# Mutations in a minibinder against a halobacterial VOC domain-containing protein

The target was a VOC domain-containing protein from Halobacteria.

Target sequence: MEIRQVFVMTSDLERSRAFYAALGFDITEEGSRSVEFDTGAARLKIEEDFDEETLAAFGLEPPGAERGDGAVIVLGVDDIDSVADRAEDAVAAHGGEMLTGPRDVDWGRRLCLVRDPDGYVLELSAPIEG

Starting binder sequence: DDDVYVKITYNGNEVYLDKDGNIIKMRFPPREDYSEPSLSDIMELYFIAKVFKKAPYKSEEEKKRQMRKMFGDDIKVEYLQ

Backbone model:
């Protein structure tokens, strides 16, 4: 089994697109209700919220108040300090929250955690050299 | 199946409806770096079909205009009968 795509729903597509672009994601496809980014082996797609009828037809519920609770999307990056700076700028410009600034953790990585404007949590991380 | 009334294209993907607005089929033509549809692609076409079905009927041209107003240049509506 392999992850082919993760998609998340947003209340404001333009804001979400701008946040992820500012963070450094490469847009691979863009439409009036969605934007898709290439993250290597998988795709990340952001969809504007679907109405309750559409969601129910697929057995889904509308997003809760805390959309990102219970999940973290983990991304490997080349330059964690540069990406963390971009994450701070993206939060300041478009919303969201830096949950943990860049720091070394006991399992050999340097990482930060950022919450996007809709509440979805990203870990941006790189291995510690040495 | 045999009674396609309208074809709606959105973002390169296609949904085919009968005169009652029921979905007959969906198609996801291959594109660069695109091997097969995801759930989100299917949900997009389903949503668009439901909006088309619910849009006030006036004339085919007006309904086409309303869909384009709501979804912009990404949408194309083609009546086949």
């Amino acid at each position: 089994m392999e992850i082919r795509q993760v998609f998340v729903m947003t209340s404001d597509l333009e804001r979400s697109r701008a946040f992820y672009a500012a963070l450094g994601f490469d847009i691979t496809e863009e439409g009036s209700r969605s934007v898709e980014f290439d993250t290597g082996a998988a795709r990340l797609k952001i969809e504007e919220d679907f109405d309750e009828e559409t969601l129910a037809a697929f057995g889904l519920e509308p997003p809760g108040a805390e959309r990102g609770d219970g999940a973290v999307i983990v991304l490997g990056v080349d330059d964690i300090d540069s990406v963390a700076d971009r994450a701070e700028d993206a939060v300041a410009a478009h919303g969201g929250e830096m949950l943990t600034g860049p720091r070394d953790v006991d399992w050999g990585r340097r990482l930060c955690l950022v919450r996007d404007p809709d509440g979805y949590v990203l870990e941006l991380s790189a291995p510690i050299e040495g | 199946d045999d009674d396609v009334y309208v074809k709606i294209t959105y973002n390169g993907n296609e949904v085919y409806l009968d005169k009652d607005g029921n979905i007959i089929k969906m198609r996801f033509p291959p594109r660069e770096d695109y091997s097969e549809p995801s759930l989100s692609d299917i949900m997009e076409l389903y949503f668009i079909a439901k909006v088309f079905k619910k849009a006030p009927y006036k004339s085919e041209e007006e309904k086409k205009r309303q869909m384009r107003k709501m979804f912009g240049d990404d949408i194309k509506v083609e009546y086949l009968q």

All structures and binding outcomes here were predicted computationally, and none was measured in an assay.

## Tyrosine 46 to proline and aspartate 74 to arginine

Binding was evaluated for the binder mutations tyrosine 46 to proline and aspartate 74 to arginine, which together were predicted to hurt it severely. The starting design remained the incumbent, the best design so far. Its Tyr46, in the first helix, lay against target Thr54, Ala57 and Phe58, while loop residue Asp74 hydrogen-bonded to the target's Ser32 backbone. The mutant could not be placed reliably; proline may have disrupted the helix, but its effect was not isolated.

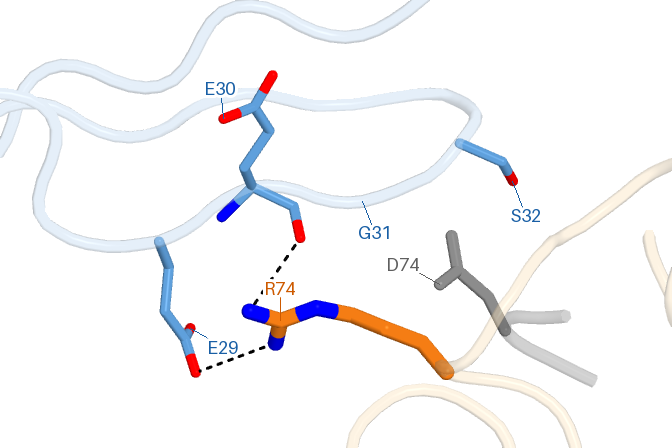
Aspartate 74 to arginine near target Glu29, Glu30, Gly31 and Ser32, with the old side chain gray, the new one orange and target residues blue. Dashes in these pictures mark polar contacts in a single prediction; some don't hold up in repeat predictions, and the text doesn't count them.

## Glutamate 36 to tryptophan

Once glutamate 36 was changed to tryptophan, the binder was predicted to grip about as tightly as the incumbent, which was retained. This loop position lost its salt bridge to target Arg4 but still rested against it, suggesting that the charge pairing was dispensable.

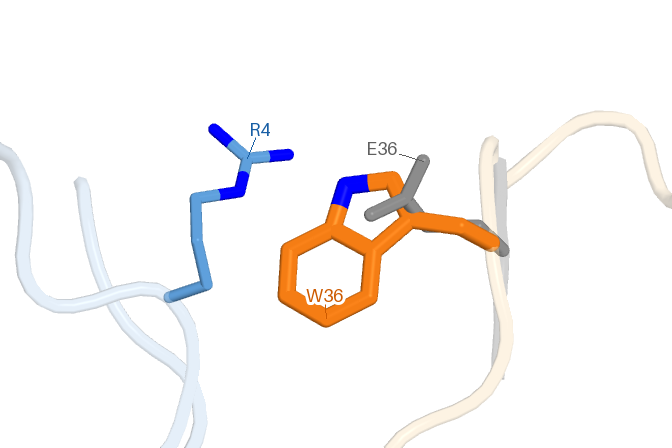
Glutamate 36 to tryptophan beside target Arg4.

## Arginine 31 to histidine and serine 40 to arginine

Arginine 31 to histidine with serine 40 to arginine worsened predicted binding greatly and was discarded. Loop residue Arg31 had paired with target Glu29, and helical Ser40 had hydrogen-bonded to target Gln5 and Lys45. No dependable complex emerged. A long cation beside Lys45 might have been crowded and repelled, although the change at 31 could also have been responsible.

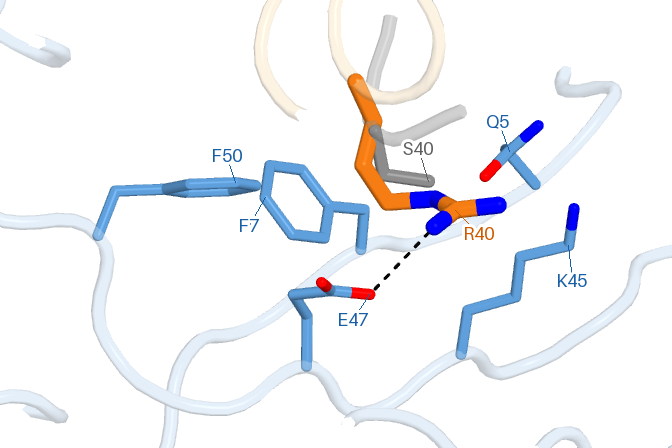
Serine 40 to arginine among target Gln5, Phe7, Lys45, Glu47 and Phe50.

## Tyrosine 46 to histidine and lysine 54 to glycine

For predicted binding, tyrosine 46 to histidine with lysine 54 to glycine was detrimental, and the incumbent stood. Of the tyrosine's partners, His46 retained only target Phe58, while Gly54 gave up a salt bridge to target Glu53. Either loss in the first helix could have mattered.

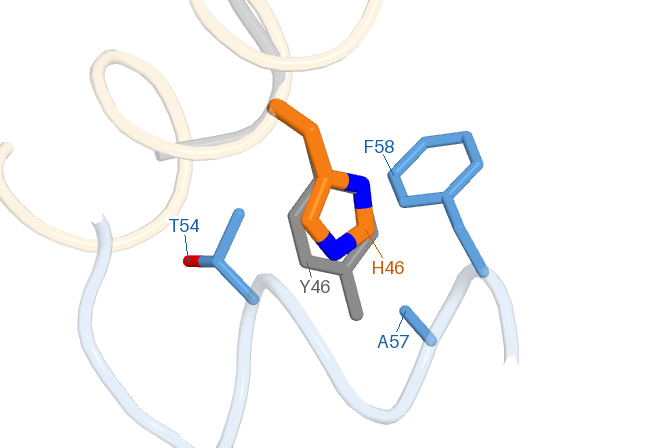
Tyrosine 46 to histidine beside target Thr54, Ala57 and Phe58.

## Tyrosine 10 to phenylalanine

Tyrosine 10 to phenylalanine neither helped nor hurt modelled binding and was not kept. Without its hydroxyl, this first-strand residue exchanged hydrogen bonds to target Ser32 and the Arg33 backbone for packing against Arg33. Binder Phe71 also lost hold of both residues, so this patch appeared tolerant.

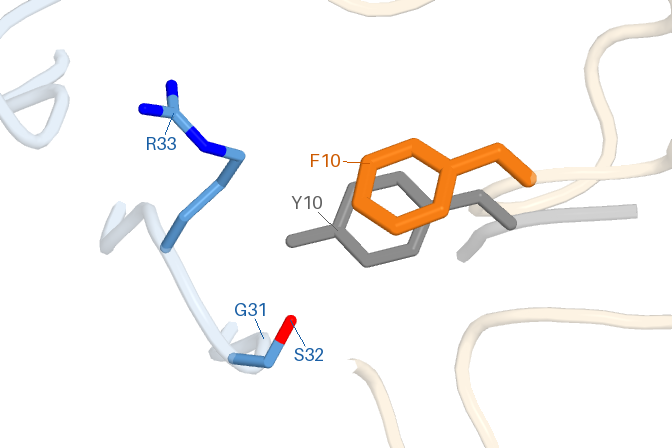
Tyrosine 10 to phenylalanine near target Gly31, Ser32 and Arg33.

## Serine 38 to threonine

With serine 38 changed to threonine, the binder was expected to grip more tightly, and the mutant became the incumbent. Just before the first helix, Thr38 preserved the hydrogen bond to target Gln5 and also packed against it. The added methyl group probably supplied contact without sacrificing the hydroxyl.

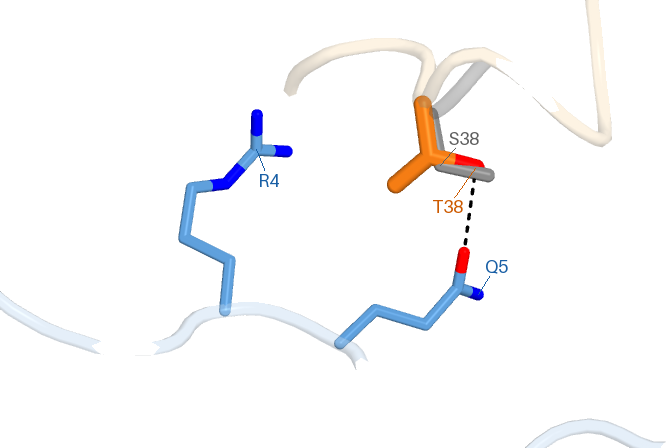
Serine 38 to threonine beside target Arg4 and Gln5.

## Methionine 43 to tryptophan and lysine 50 to isoleucine

Methionine 43 to tryptophan with lysine 50 to isoleucine worsened computed binding sharply and was rejected. Met43 had nestled among target Phe50, Phe58 and Leu60; Trp43 additionally reached Phe7 and Leu55. Further along the helix, Ile50 lay against target Glu53 and Thr54 without lysine's salt bridge. Binder Leu39 lost target Phe7, and binder Arg31 lost Glu29. The bulky indole may have displaced its neighbours, though it was not tested alone.

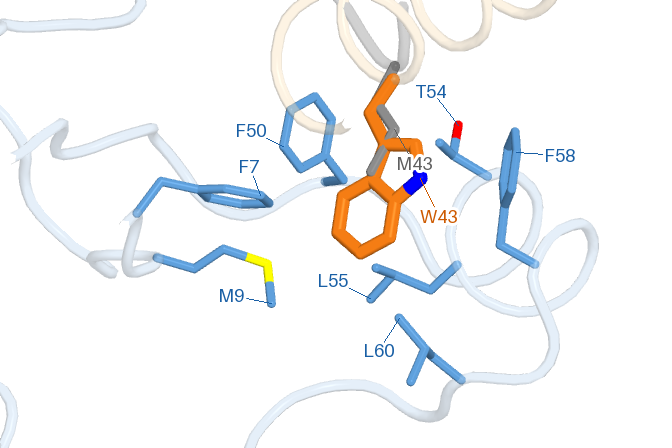
Methionine 43 to tryptophan among target Phe7, Phe50, Leu55, Phe58 and Leu60.

## Aspartate 74 to glycine

For predicted binding, aspartate 74 to glycine was neutral, leaving the incumbent in place. The aspartate had only grazed target Glu30, Gly31 and Ser32, and glycine made no lasting contact, so there was apparently little to lose.

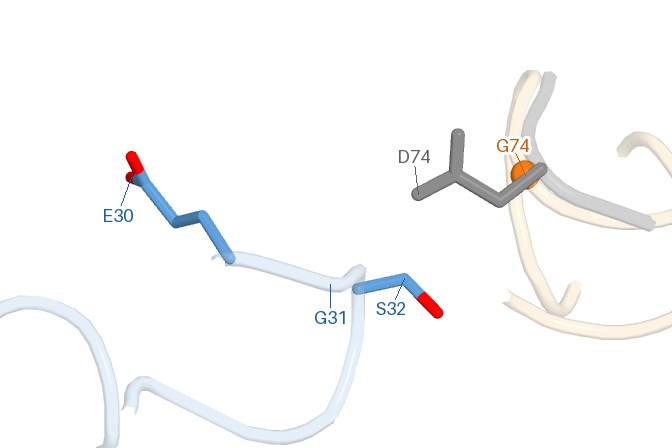
Aspartate 74 to glycine near target Glu30, Gly31 and Ser32.

## Aspartate 33 to phenylalanine and aspartate 41 to histidine

Binding was evaluated for aspartate 33 to phenylalanine with aspartate 41 to histidine, which was predicted to help; both were carried forward. Loop residue Phe33 replaced a salt bridge to target Arg43 with packing, an arrangement that suits aromatic rings. Helical His41 surrendered a salt bridge to target Lys45, only brushing it and Gln5. Binder Tyr34 gained hydrogen bonds to target Gln5 and Glu36. The loop may have settled better, but neither mutation could be credited separately.

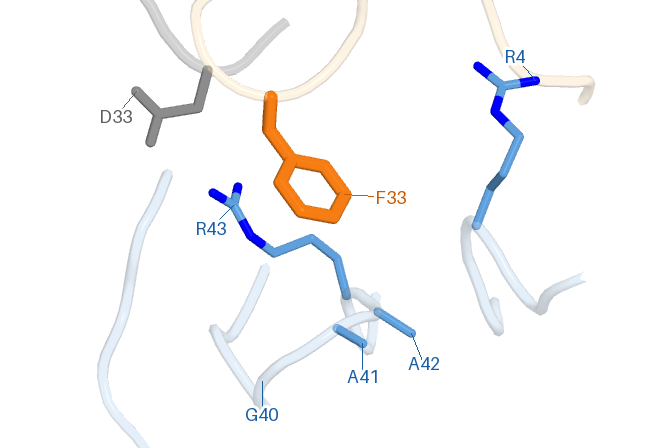
Aspartate 33 to phenylalanine near target Arg4, Gly40, Ala41, Ala42 and Arg43.

## Aspartate 74 to lysine

After aspartate 74 was changed to lysine, the modelled grip was about as tight as before, and the incumbent stayed. Lysine lost the hydrogen bonds aspartate made to target Ser32 in this design and merely skimmed Glu30 and Gly31. New hydrogen bonds from binder Tyr10 and Asn11, to target Ser32 and Glu29 respectively, may have compensated.

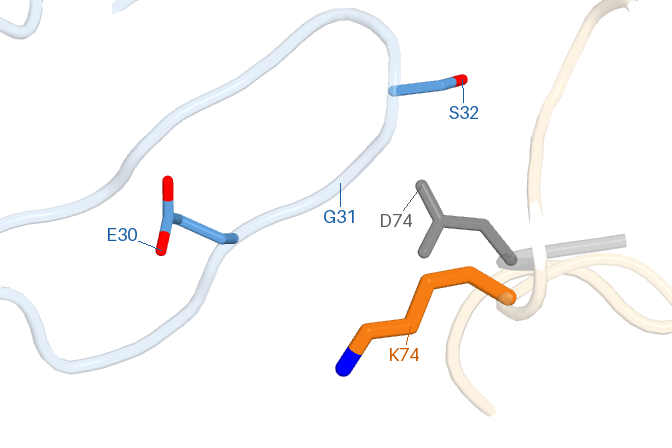
Aspartate 74 to lysine near target Glu30, Gly31 and Ser32.

## Tyrosine 46 to asparagine

Tyrosine 46 to asparagine worsened predicted binding and was dropped. Like histidine, asparagine touched target Phe58 but no longer reached Thr54 or Ala57. This single mutation suggested that a small polar side chain covered the target's helix less effectively than tyrosine.

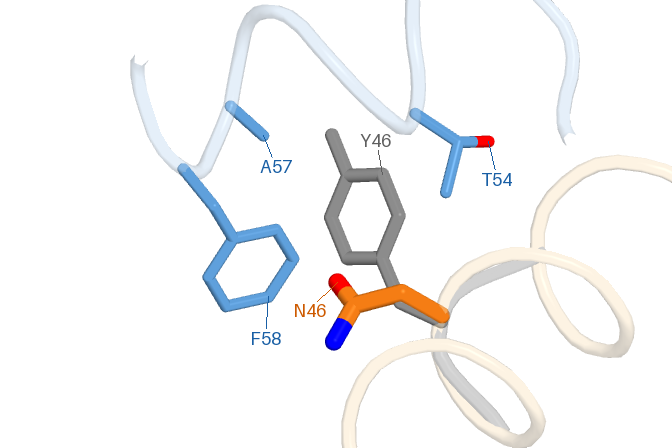
Tyrosine 46 to asparagine beside target Thr54, Ala57 and Phe58.

## Lysine 50 to valine

For computed binding, lysine 50 to valine was beneficial, and this mutant became the incumbent. By then the lysine scarcely met target Glu53, whereas valine sat against it, and binder Glu44 gained contact with target Phe50. A compact nonpolar group perhaps fitted better than a flexible charged one. The chemically similar isoleucine thus seemed the less likely cause of the earlier decline with Trp43.

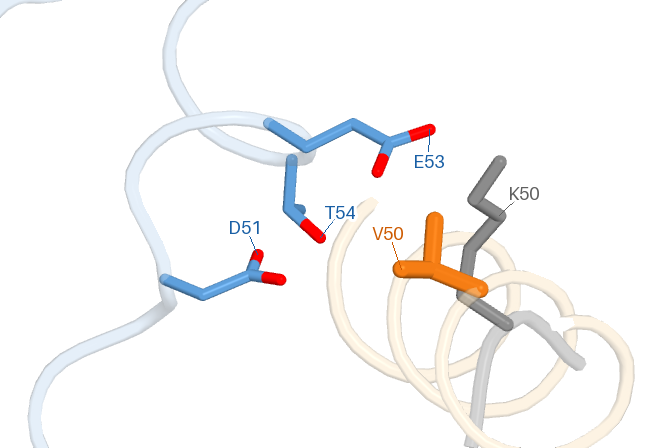
Lysine 50 to valine near target Asp51, Glu53 and Thr54.

## Phenylalanine 47 to serine

Phenylalanine 47 to serine made no appreciable difference to predicted binding and was not adopted. The helical phenylalanine had touched target Arg33, Phe50, Asp51 and Thr54. Serine lost Arg33 but stayed against Phe50 and Thr54 and hydrogen-bonded to Asp51, possibly offsetting the missing ring.

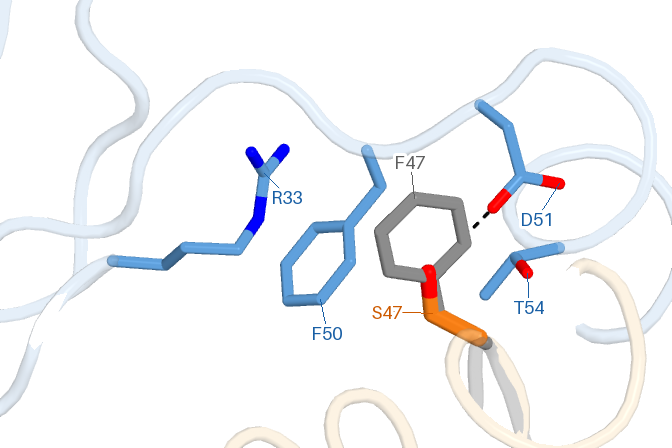
Phenylalanine 47 to serine among target Arg33, Phe50, Asp51 and Thr54.

## Lysine 25 to glutamate

Once lysine 25 became glutamate, the binder was expected to hold about as tightly as the incumbent, which was kept. Neither residue at this third-strand position engaged the target steadily, which probably explained the tolerance of a reversed charge.

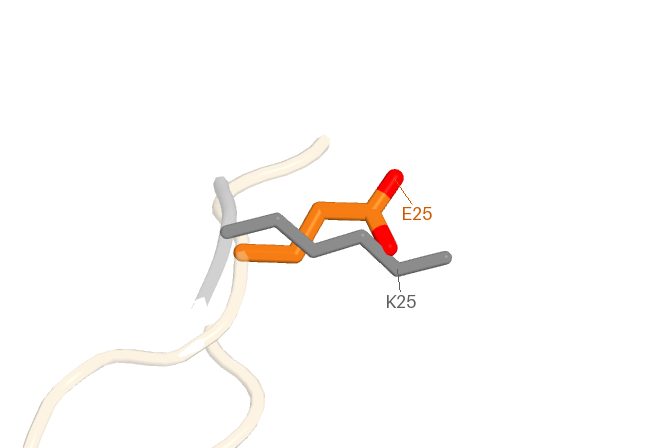
Lysine 25 to glutamate, with no target residue close enough to be drawn.

## Phenylalanine 47 to serine and lysine 58 to leucine

Phenylalanine 47 to serine with lysine 58 to leucine left modelled binding much as it was, and neither was retained. Here Ser47 touched only target Thr54, and loop position 58 made no stable contact before or after. Binder Lys54 also lost its salt bridge to target Glu53. Neither that bridge nor the ring at 47 appeared essential.

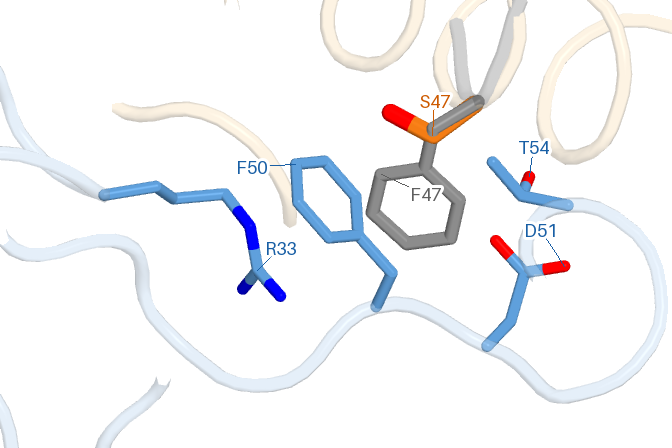
Phenylalanine 47 to serine near target Arg33, Phe50, Asp51 and Thr54.

## Proline 37 to arginine and tyrosine 46 to phenylalanine

For predicted binding, proline 37 to arginine with tyrosine 46 to phenylalanine was highly detrimental, and the incumbent remained. Phe46 preserved the packing against target Thr54, Ala57 and Phe58. Arg37, however, lost proline's backbone hydrogen bond to target Arg4. In the same loop, binder Phe33 left target Ala42 and Arg43, and Tyr34 lost its bond to Gln5. This pointed to a loop disturbed by losing its rigid proline, without excluding a role for the tyrosine hydroxyl.

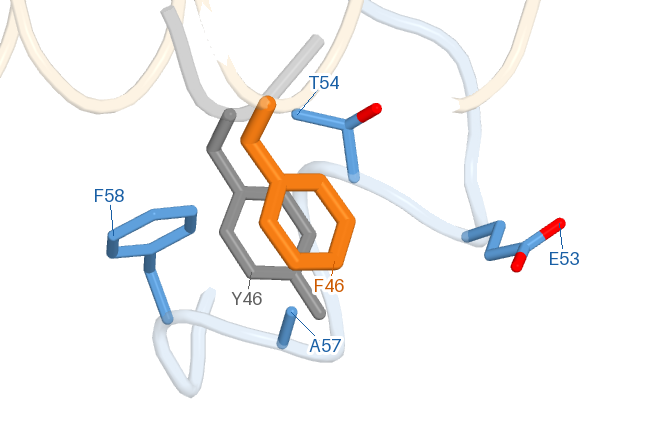
Tyrosine 46 to phenylalanine beside target Glu53, Thr54, Ala57 and Phe58.

## Leucine 39 to tryptophan

Binding was evaluated for leucine 39 to tryptophan, which was predicted to hurt it and was set aside. Early in the first helix, leucine had bridged target Phe7 and Phe58. Tryptophan kept only Phe58, and binder Ser40 lost contact with target Glu47, suggesting that the indole was too large to seat properly.

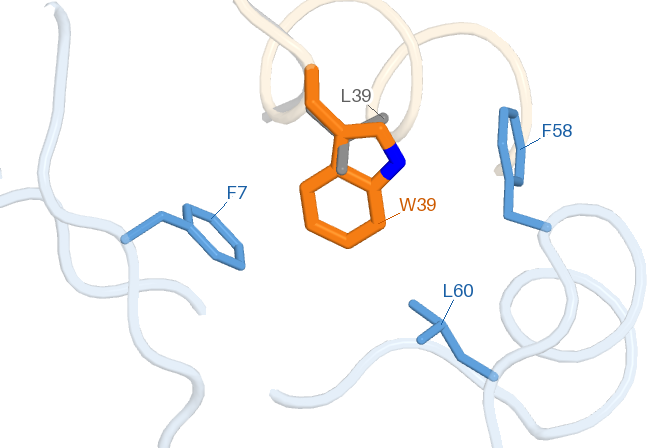
Leucine 39 to tryptophan near target Phe7, Phe58 and Leu60.

## Valine 4 to alanine

With valine 4 changed to alanine, the predicted grip was essentially unchanged, and the incumbent was retained. Neither side chain at this N-terminal loop position made persistent contact with the target.

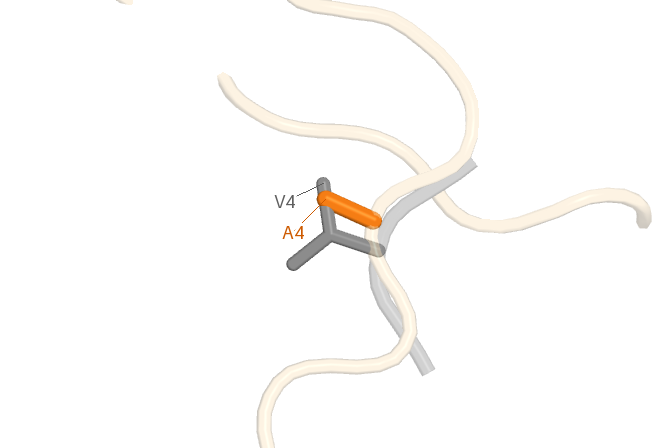
Valine 4 to alanine, with no target residue close enough to be drawn.

## The final design

The best design combined serine 38 to threonine, aspartate 33 to phenylalanine, aspartate 41 to histidine and lysine 50 to valine. It was predicted to bind far better than the starting design, with a confidently modelled interface.

Final binder sequence: DDDVYVKITYNGNEVYLDKDGNIIKMRFPPREFYSEPTLSHIMELYFIAVVFKKAPYKSEEEKKRQMRKMFGDDIKVEYLQ

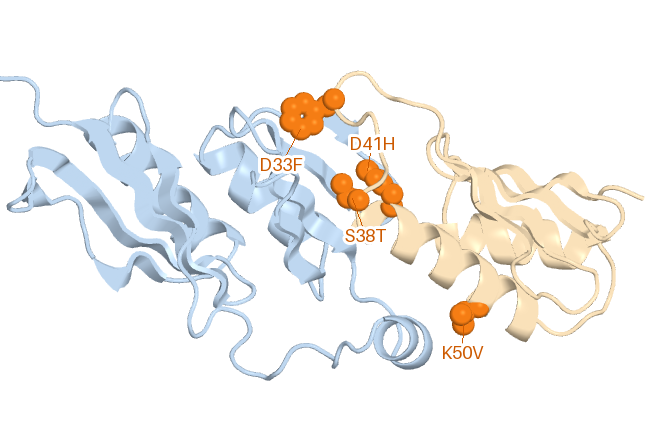
The final complex, with the target pale blue, the binder pale orange and side chains that differ from the start shown as orange spheres.

## What the target wanted from a binder

The predictions favored an interface carried by the binder's first helix and the preceding loop. Medium-sized hydrophobic side chains, Leu39, Ile42 and Met43, covered the target patch formed by Phe7, Phe50, Phe58 and Leu60. Tyr46 spanned target Thr54, Ala57 and Phe58, and compact Val50 met Glu53. Small hydroxyl-bearing residues suited the polar edge, with Thr38 bonding to target Gln5 and Ser40 to Gln5 and Lys45. In the loop, the models favored Phe33 against target Arg43, introduced together with His41, and Pro37 beside Arg4.

The predictions argued against tryptophan at 39 and a small polar residue at 46. On the weaker evidence of paired mutations, they also disfavored tryptophan at 43, proline at 46 and arginine at 37 or 40. Binder positions 4, 10, 25, 36, 47 and 58 tolerated the substitutions tried, and 74 accepted glycine or lysine. Overall, well-fitted packing was favored over sheer bulk, and several salt bridges appeared expendable.